Side-chain requirements for a nanobody against a MarR family regulator

The target was a DNA-binding transcriptional regulator of the MarR family, from Actinomycetes. The site comprised several helical segments, an adjoining loop and the C-terminal tail.

Target sequence: MTTRWLDQDERAVWMRLQVIGEWLPNAVEAQLRRDAGLTRYEYYVLVILSESPDRSRLMSDLAAATNGSLSRLSHAAAKLEANGFITRDFAPGQRRSTMATLTEEGWRKLVDAAPGHVENVRQLLFDRLTPEQTKALLDALDPLFGPGWQVRVGLPPNC

Starting nanobody sequence: QVQLQESGGGLVQAGGSLRLSCAASGSTSSISWMGWYRQAPGKLRELVAAINRYGSTIYADSVKGRFTISRDNAKNTVYLQMNSLKAEDTAVYYCNAVTLLFGLLQAYWGQGTQVTVSS

Computed backbone of the complex, before any changes:
Amino acid sequence: MTTRWLDQDERAVWMRLQVIGEWLPNAVEAQLRRDAGLTRYEYYVLVILSESPDRSRLMSDLAAATNGSLSRLSHAAAKLEANGFITRDFAPGQRRSTMATLTEEGWRKLVDAAPGHVENVRQLLFDRLTPEQTKALLDALDPLFGPGWQVRVGLPPNC
Amino acid sequence: QVQLQESGGGLVQAGGSLRLSCAASGSTSSISWMGWYRQAPGKLRELVAAINRYGSTIYADSVKGRFTISRDNAKNTVYLQMNSLKAEDTAVYYCNAVTLLFGLLQAYWGQGTQVTVSS
């Protein structure tokens, strides 16, 4: 079997994608920490709770939904609760299960963080691209995803 | 894009009632929360009430027990029933919709409707 080595353009694209894959999440977290006092994980915990019935989830379900360990979630939850953004109580009828619930202040925090978060995304990416480049990037990225990928990652189907 | 069309504002005497409506159109399947904010002259816009797609509600303390938010998912419409109105409820009321796209929040706003409560 002969190795199909990458050409010059393919290596250049690959290198940029690898750098973006590290740099972009870190830049998003830096802005959230600076402007909202939240890590990306803490922010996402609030998002998942806001999308939940009664704004509540069992801690085990929340850890799974946020793709985190229960230990990581417990650490984040302690901070969020100390700030008044969530509460934790024993689940009704389940003595070993804890329920996390988004408070009104937590919801307000989530919504108040949105303008700064959106502005950061614009500054990181879309202010640096022409509309034509943005469309070309979308066209180049779409073939990398299989059908139904939006649903698999919790996005609307025409996103 | 989500477009919001408000109705139902007006002049009412203290102790009276009004019902605000807000119909959403466009890309409505991604809406997670709808609600109402209000802004009195010289004050910051403040949350009044919000409702998520499952019917869970949040109210400002100042309106609890007097205002009720409800949602008709078939019509993509939210309603704010405002009872026992007070002079301090006088404000422009703005409909709001929030989408959550993998943690990327986008907010949409209506043009606002004036509610005036006379003594």
């Amino acid at each position: 079997m002969t190795t199909r080595w990458l050409d010059q353009d393919e290596r250049a694209v690959w290198m940029r994608l690898q750098v973006i894959g590290e740099w972009l999440p870190n830049a998003v977290e830096a802005q959230l920490r600076r402007d909202a006092g939240l890590t990306r994980y803490e922010y996402y915990v609030l998002v998942i709770l806001s999308e939940s019935p009664d704004r509540s989830r069992l801690m085990s379900d929340l850890a799974a939904a946020t793709n985190g360990s229960l230990s990581r979630l417990s650490h984040a939850a302690a901070k969020l609760e100390a700030n008044g953004f969530i509460t934790r109580d024993f689940a009704p009828g389940q003595r070993r299960s804890t329920m996390a619930t988004l408070t009104e202040e937590g919801w307000r925090k989530l919504v108040d963080a949105a303008p700064g978060h959106v502005e950061n995304v614009r500054q990181l990416l879309f202010d640096r691209l022409t509309p034509e480049q943005t469309k070309a990037l979308l066209d180049a990225l779409d073939p990398l995803f299989g059908p139904g990928w939006q649903v698999r990652v919790g996005l609307p189907p025409n996103c | 894009q989500v477009q919001l069309q408000e109705s139902g504002g007006g002049l009412v005497q203290a102790g009276g009632s009004l019902r605000l409506s807000c119909a959403a159109s466009g890309s409505t399947s991604s809406i997670s929360w709808m609600g109402w904010y209000r802004q009195a002259p010289g004050k910051l816009r403040e949350l009044v009430a919000a409702i998520n797609r499952y019917g869970s509600t949040i109210y400002a303390d100042s309106v609890k027990g007097r205002f009720t938010i409800s949602r008709d998912n078939a019509k993509n419409t939210v309603y704010l029933q405002m009872n026992s109105l007070k002079a301090e409820d006088t404000a422009v009321y703005y409909c709001n919709a929030v989408t959550l796209l993998f943690g990327l929040l986008q907010a949409y706003w209506g043009q606002g409707t004036q509610v005036t409560v006379s003594s």

Numbering is sequential along each chain and follows no antibody scheme. Initially, the binder's CDR1 and CDR2 loops lay against target residues Ser50 to Arg55 and Trp107, while CDR3 reached the helices and tail. All structures and binding effects described here were predicted computationally, and none was measured.

1. The L105T variant was predicted to bind far less strongly than the starting design. In CDR3, Leu105 had rested against target Leu110, Val111 and Ala114, whereas the variant could not be placed reliably. Threonine was presumably too short and polar for this hydrophobic patch, and leucine was retained.

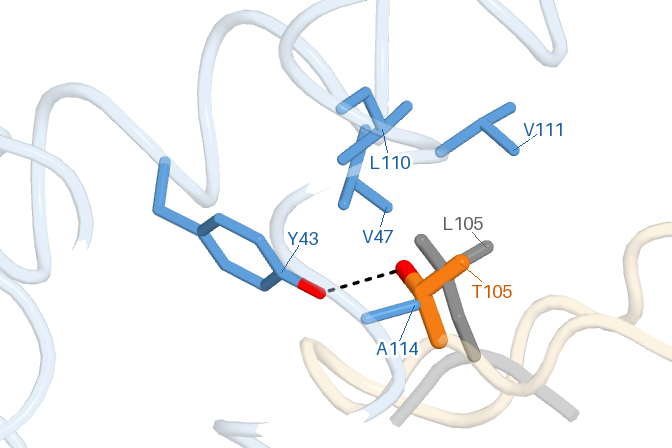
L105T near target Leu110, Val111 and Ala114, with the old side chain gray, the new one orange and target residues blue. In every panel, a dashed line is a polar contact in that particular model; only those that persist from model to model count as bonds in the text.

2. For G103L, predicted binding improved. Gly103 in CDR3 had offered a backbone hydrogen bond to target Tyr43. Leucine packed against target Arg40, Tyr43 and Tyr44, and its backbone bonded to His117 instead. The added nonpolar surface apparently outweighed packing lost at binder Ala50 and Phe102. This variant became the running best.

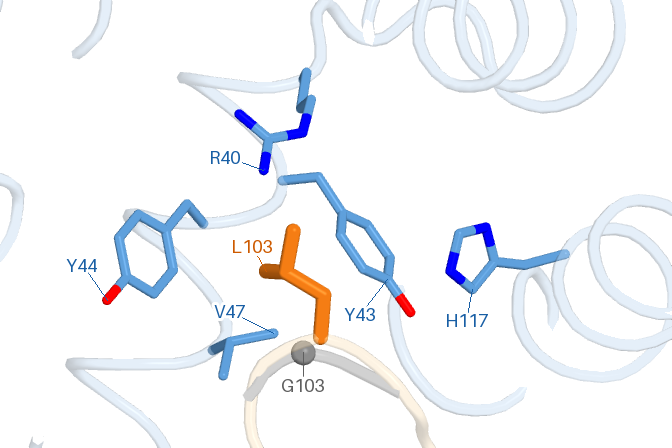
G103L among target Arg40, Tyr43, Tyr44 and His117.

3. Next to the running best, the W33Y and S56H variant was predicted to bind far worse. Binder Trp33 had hydrogen-bonded to the target's Ser50 backbone and lain against Arg55 and Trp107, while binder Ser56 bonded to target Arg55. No dependable complex emerged. Either swap could have disturbed this arrangement, and both were dropped.

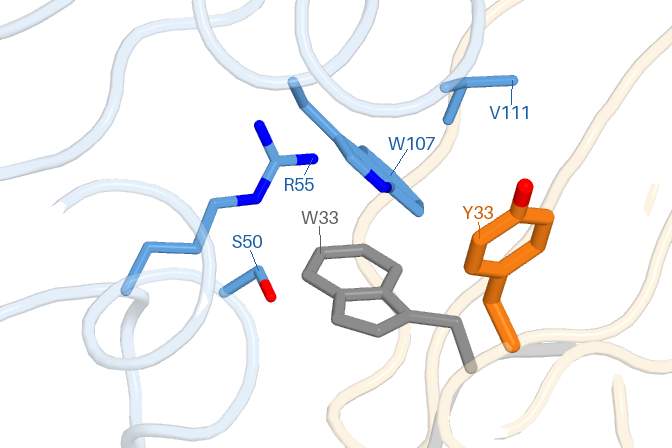
W33Y beside target Ser50, Arg55 and Trp107.

4. With T57A and L101Y, computed binding was up. Binder position 57 went from a backbone hydrogen bond with target Arg55 to a glancing contact. In CDR3, Tyr101 kept leucine's contact with target Cys159 but not Pro156. Binder Phe102 regained target Leu155, and binder Leu103 reached target Val47 while its backbone bond returned to Tyr43. These mixed changes did not clearly explain the gain. Both swaps were carried forward.

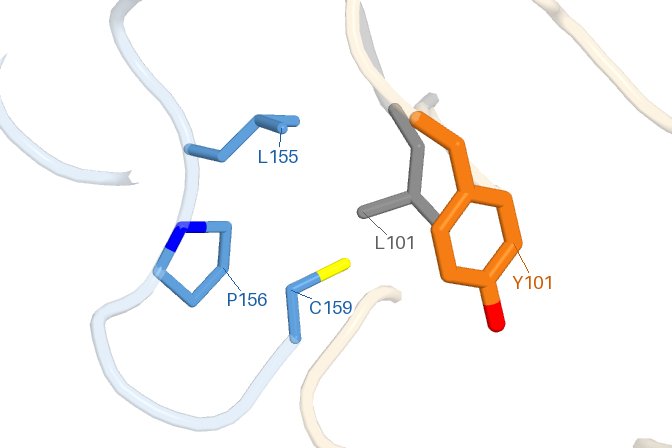
L101Y beside target Leu155, Pro156 and Cys159.

5. After Y54W, S56T, Y101A and F102V, the binder was expected to bind far more loosely. Binder Tyr54 and Ser56 had covered target Glu51 to Arg55, and the CDR3 rings had touched the tail. Adding bulk at one patch while removing it at the other may explain why no reliable pose remained. The set was discarded.

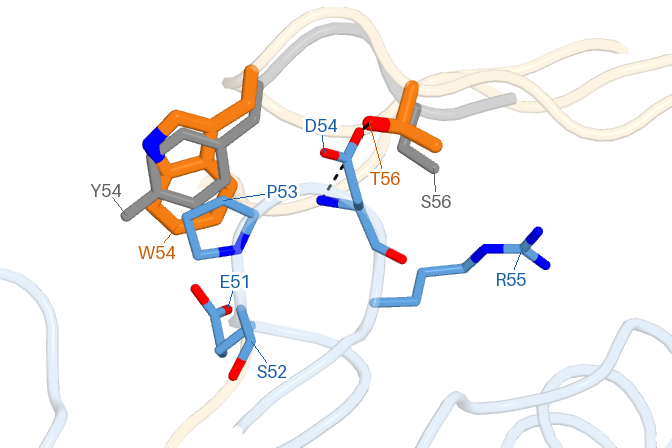
Y54W and S56T along target Glu51 to Arg55.

6. The Y54Q and I58L variant was predicted to bind about as strongly as the running best, which was retained. In CDR2, Gln54 kept target Pro53 but gave up tyrosine's contacts with Glu51 and Ser52. Binder Leu58, like isoleucine, met target Arg55, Glu104 and Trp107, suggesting that a similar aliphatic side chain could serve there.

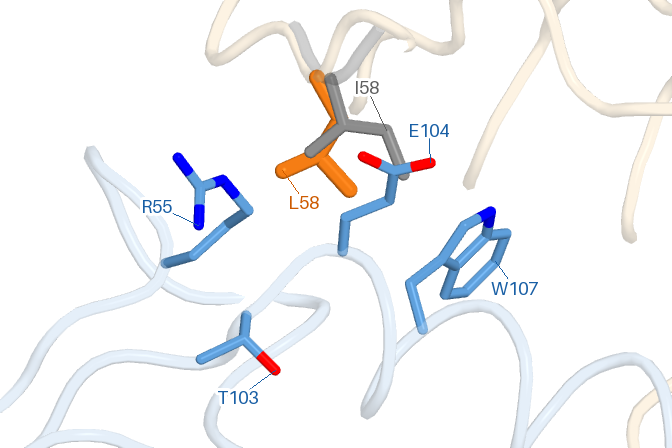
I58L against target Arg55, Glu104 and Trp107.

7. For W33Y, N52S, L100F and L103G, predicted binding deteriorated sharply. The swaps removed the binder's Trp33 and Asn52 side chains, both hydrogen-bonded to the target backbone, and the leucine lying on target Tyr43 and Tyr44. The variant had no trustworthy placement and was set aside, with no single swap identifiable as the cause.

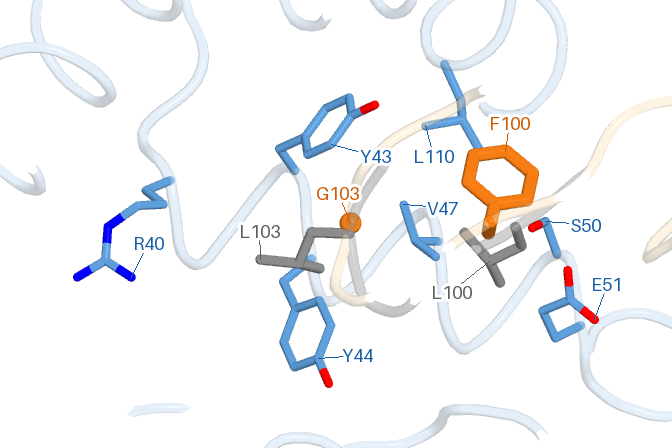
L103G and L100F near target Tyr43, Tyr44, Val47 and Glu51.

8. Compared with the running best, the L100F variant was modelled to bind about equally well. The CDR3 phenylalanine preserved leucine's contacts with target Val47 and Glu51 and added Trp107, while binder Leu105 gained target Val111 and Ala114. The ring seemed to fit, but the extra contact brought no clear benefit, and the swap was not adopted here.

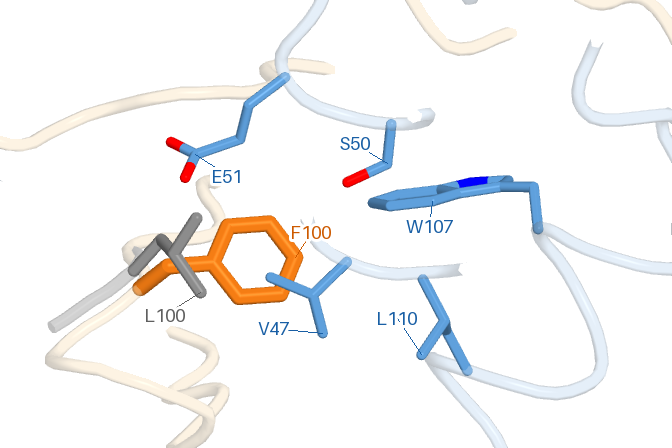
L100F beside target Val47, Glu51 and Trp107.

9. With Y101R, computed binding was down steeply. Binder Tyr101 had packed against target Cys159, whereas arginine only grazed Leu155 and Cys159. Binder Leu103 also lost its backbone bond to target Tyr43. A flexible, charged side chain probably suited this largely nonpolar stretch of tail poorly, and tyrosine stayed.

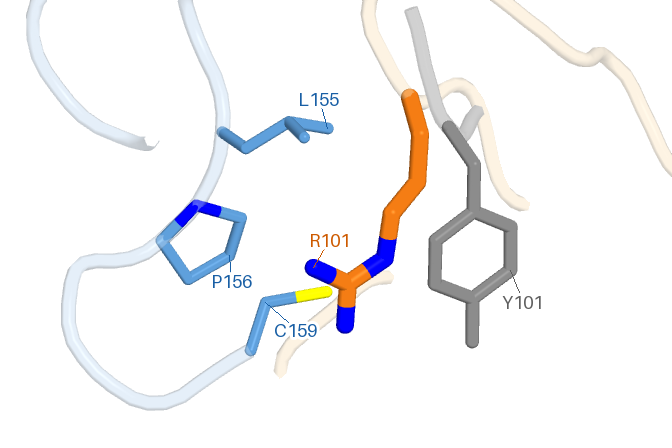
Y101R near target Leu155, Pro156 and Cys159.

10. After S32R, N52L, S56I and L100F, the binder was expected to hold the target far more loosely. Binder Ser32, Asn52 and Ser56 had hydrogen-bonded, respectively, to target Glu51, the Ser50 and Ser52 backbone, and Arg55. No convincing pose was found, and the set was dropped. Since L100F alone had been tolerated, replacing these small polar residues was the likelier cause.

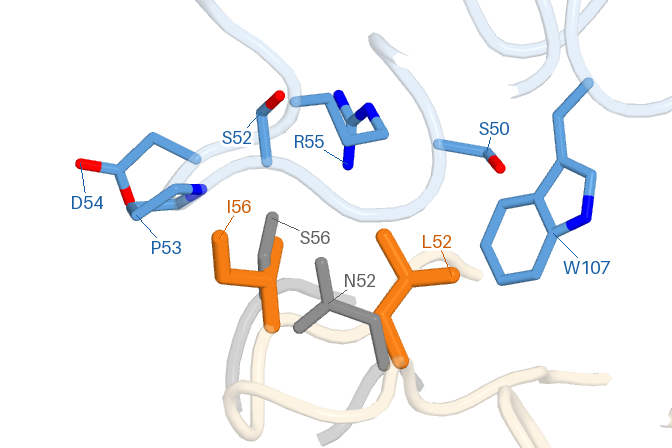
N52L and S56I beside target Ser50, Ser52, Asp54 and Arg55.

11. The V98I, L100F, F102G and A107Q variant was predicted to bind more strongly. Within CDR3, Phe100 added target Leu110 to the Val47 and Glu51 contacts. Binder Ile98, Gly102 and Gln107 only brushed the target, although the former valine and phenylalanine had packed against its Trp107 and Leu155. Elsewhere, binder Ser30, Ser32 and Leu47 gained packing. Glycine may have let the loop resettle, but individual contributions were unresolved. All four swaps entered the running best.

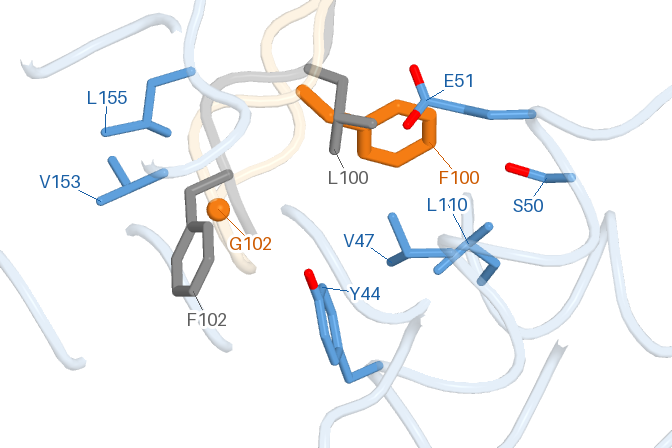
L100F and F102G near target Val47, Glu51, Leu110 and Leu155.

12. For I58S, predicted binding deteriorated. Serine in CDR2 hydrogen-bonded to target Glu104 but gave up isoleucine's packing against Arg55, Glu104 and Trp107. The salt bridge from binder Lys64 to target Glu104 also disappeared. The new bond apparently could not repay these losses, and isoleucine remained.

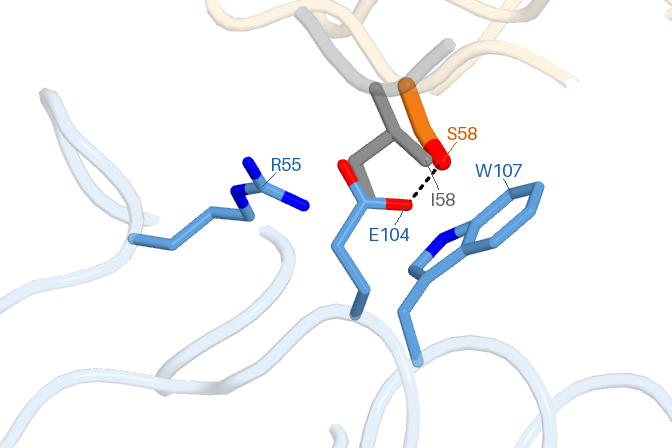
I58S beside target Arg55, Glu104 and Trp107.

13. Next to the running best, the R53H and F100L variant was expected to bind worse. Histidine lost the salt bridge from binder Arg53 to target Glu51, and binder Leu100 fell short of target Leu110. Leucine and phenylalanine had been comparable in trial 8, which pointed to the salt bridge, although CDR3 had since changed. Neither swap was kept.

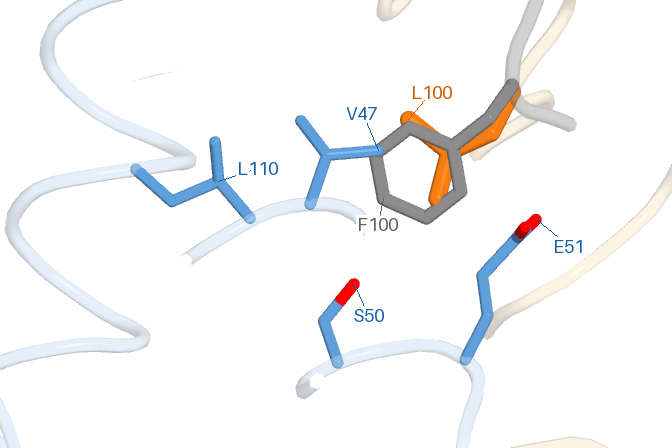
F100L near target Val47, Glu51 and Leu110.

14. With I58E, computed binding was far down. Glutamate formed a salt bridge with target Arg55, but lost Trp107 and sat close to the negatively charged Glu104. Binder Ser30 and Tyr101 also lost target Pro156. Repulsion added to lost hydrophobic packing may explain why it fared worse than serine. The swap was rejected.

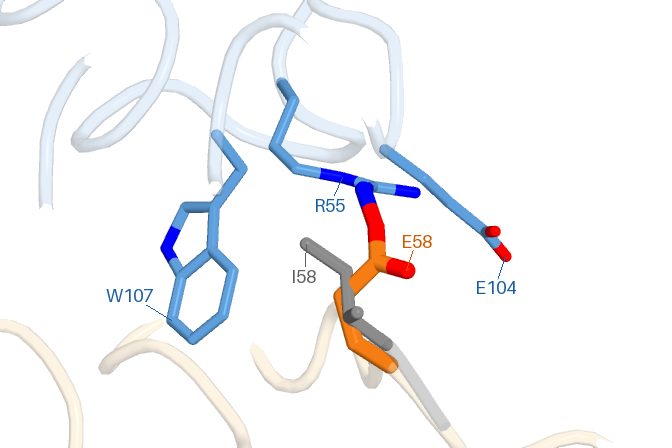
I58E among target Arg55, Glu104 and Trp107.

15. After S30W, N52E, Y54V and I58H, the binder was modelled to bind much more loosely. Binder Ser30 had touched target Pro156, and the three CDR2 residues had met the target's Ser50 to Arg55 stretch, with isoleucine also reaching Trp107. Without a reliable pose, the effects of altered size and polarity could not be separated. The running best was unchanged.

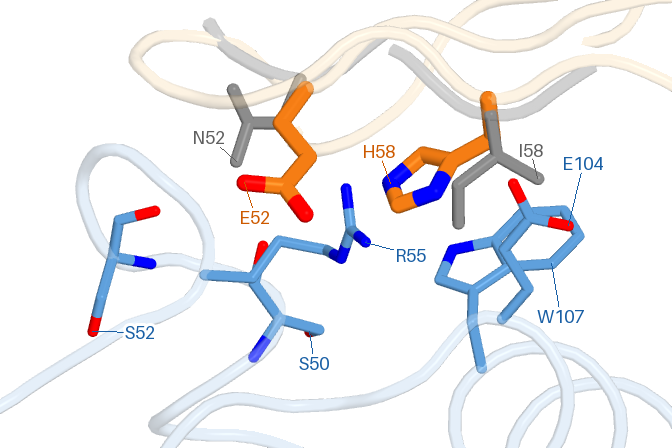
I58H and N52E, laid onto the earlier design's pose, near target Ser50, Arg55 and Trp107.

16. The F100S, G102N, L103D and L104R variant was predicted to bind less strongly. Binder Ser100 hydrogen-bonded to target Glu51, binder Asp103 paired with target Arg40, and binder Arg104 bonded to target His117. However, these positions lost their packing against target Val47, Leu110 and Val118, and binder Asn102 made only faint contacts. Polar bonds, which compete with water, seemed a poor exchange for nonpolar burial. The swaps were dropped.

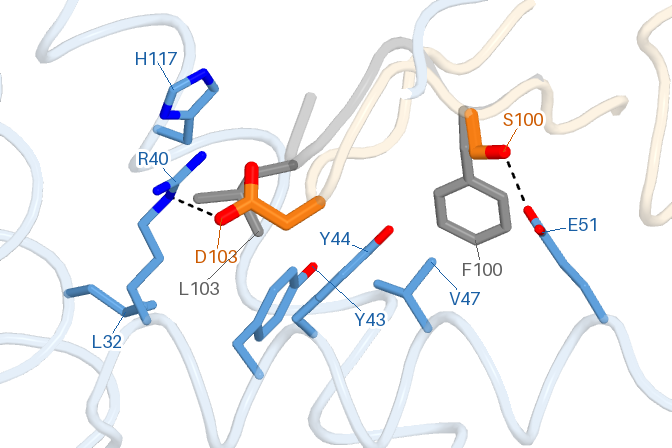
L103D and F100S near target Arg40, Tyr44, Val47 and Glu51.

17. For Y54I and S56Q, predicted binding deteriorated greatly. Binder Tyr54 had lain along target Glu51 to Pro53, and binder Ser56 against target Asp54 and Arg55. The variant could not be positioned with confidence and was discarded. The earlier tolerance of Y54Q cast suspicion on the longer side chain at 56, although branched isoleucine might also have fitted badly.

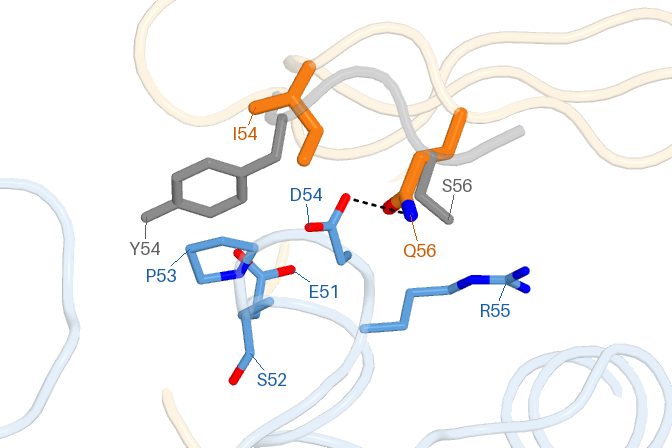
Y54I and S56Q along target Glu51 to Arg55.

18. Against the running best, the N52D, S56R, I58F and L103F variant was predicted to bind far worse. Binder Asp52 lost asparagine's bonds to the target backbone, plausibly because aspartate lacks a side-chain donor. Binder Arg56 paired with target Asp54 but approached the like-charged Arg55. Binder Phe58 kept isoleucine's partners and added target Thr103, while binder Phe103 exchanged target Arg40 and Tyr43 for Val47 and Ile48. None of the swaps could be singled out, and none was kept.

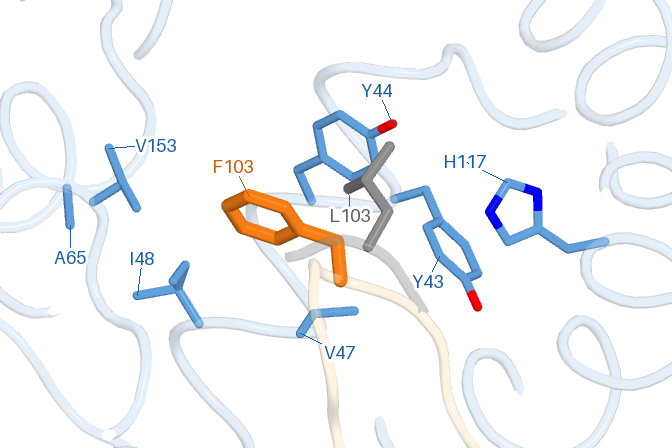
L103F beside target Tyr43, Tyr44, Val47 and Ile48.

The best design overall came from trial 11 and carried T57A, V98I, L100F, L101Y, F102G, G103L and A107Q. It was predicted to bind far better than the start, with a confidently modelled interface.

Final sequence: QVQLQESGGGLVQAGGSLRLSCAASGSTSSISWMGWYRQAPGKLRELVAAINRYGSAIYADSVKGRFTISRDNAKNTVYLQMNSLKAEDTAVYYCNAITFYGLLLQQYWGQGTQVTVSS

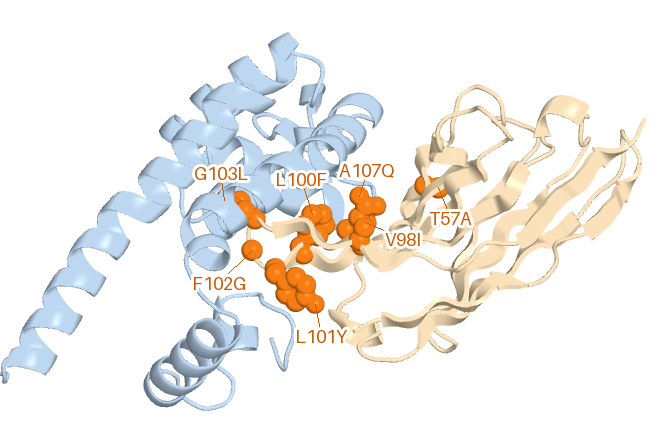
The final complex, with the target pale blue, the binder pale orange and side chains that differ from the start as orange spheres.

For this target, the predictions favored a largely hydrophobic CDR3: leucine at 103 against target Tyr43 and Tyr44, leucine at 104 against His117 and Val118, leucine at 105 against Leu110, Val111 and Ala114, and tyrosine at 101 on the tail. Binder position 100 accepted leucine or phenylalanine, and position 58 suited isoleucine or leucine beside target Trp107. Along target Ser50 to Arg55, the predictions favored keeping the hydrogen bonds of binder Ser32, Trp33, Asn52 and Ser56 and the salt bridge of Arg53, although these residues were only changed alongside others. They argued against threonine at 105, arginine at 101, serine or glutamate at 58, and more generally against trading nonpolar packing for new hydrogen bonds or salt bridges.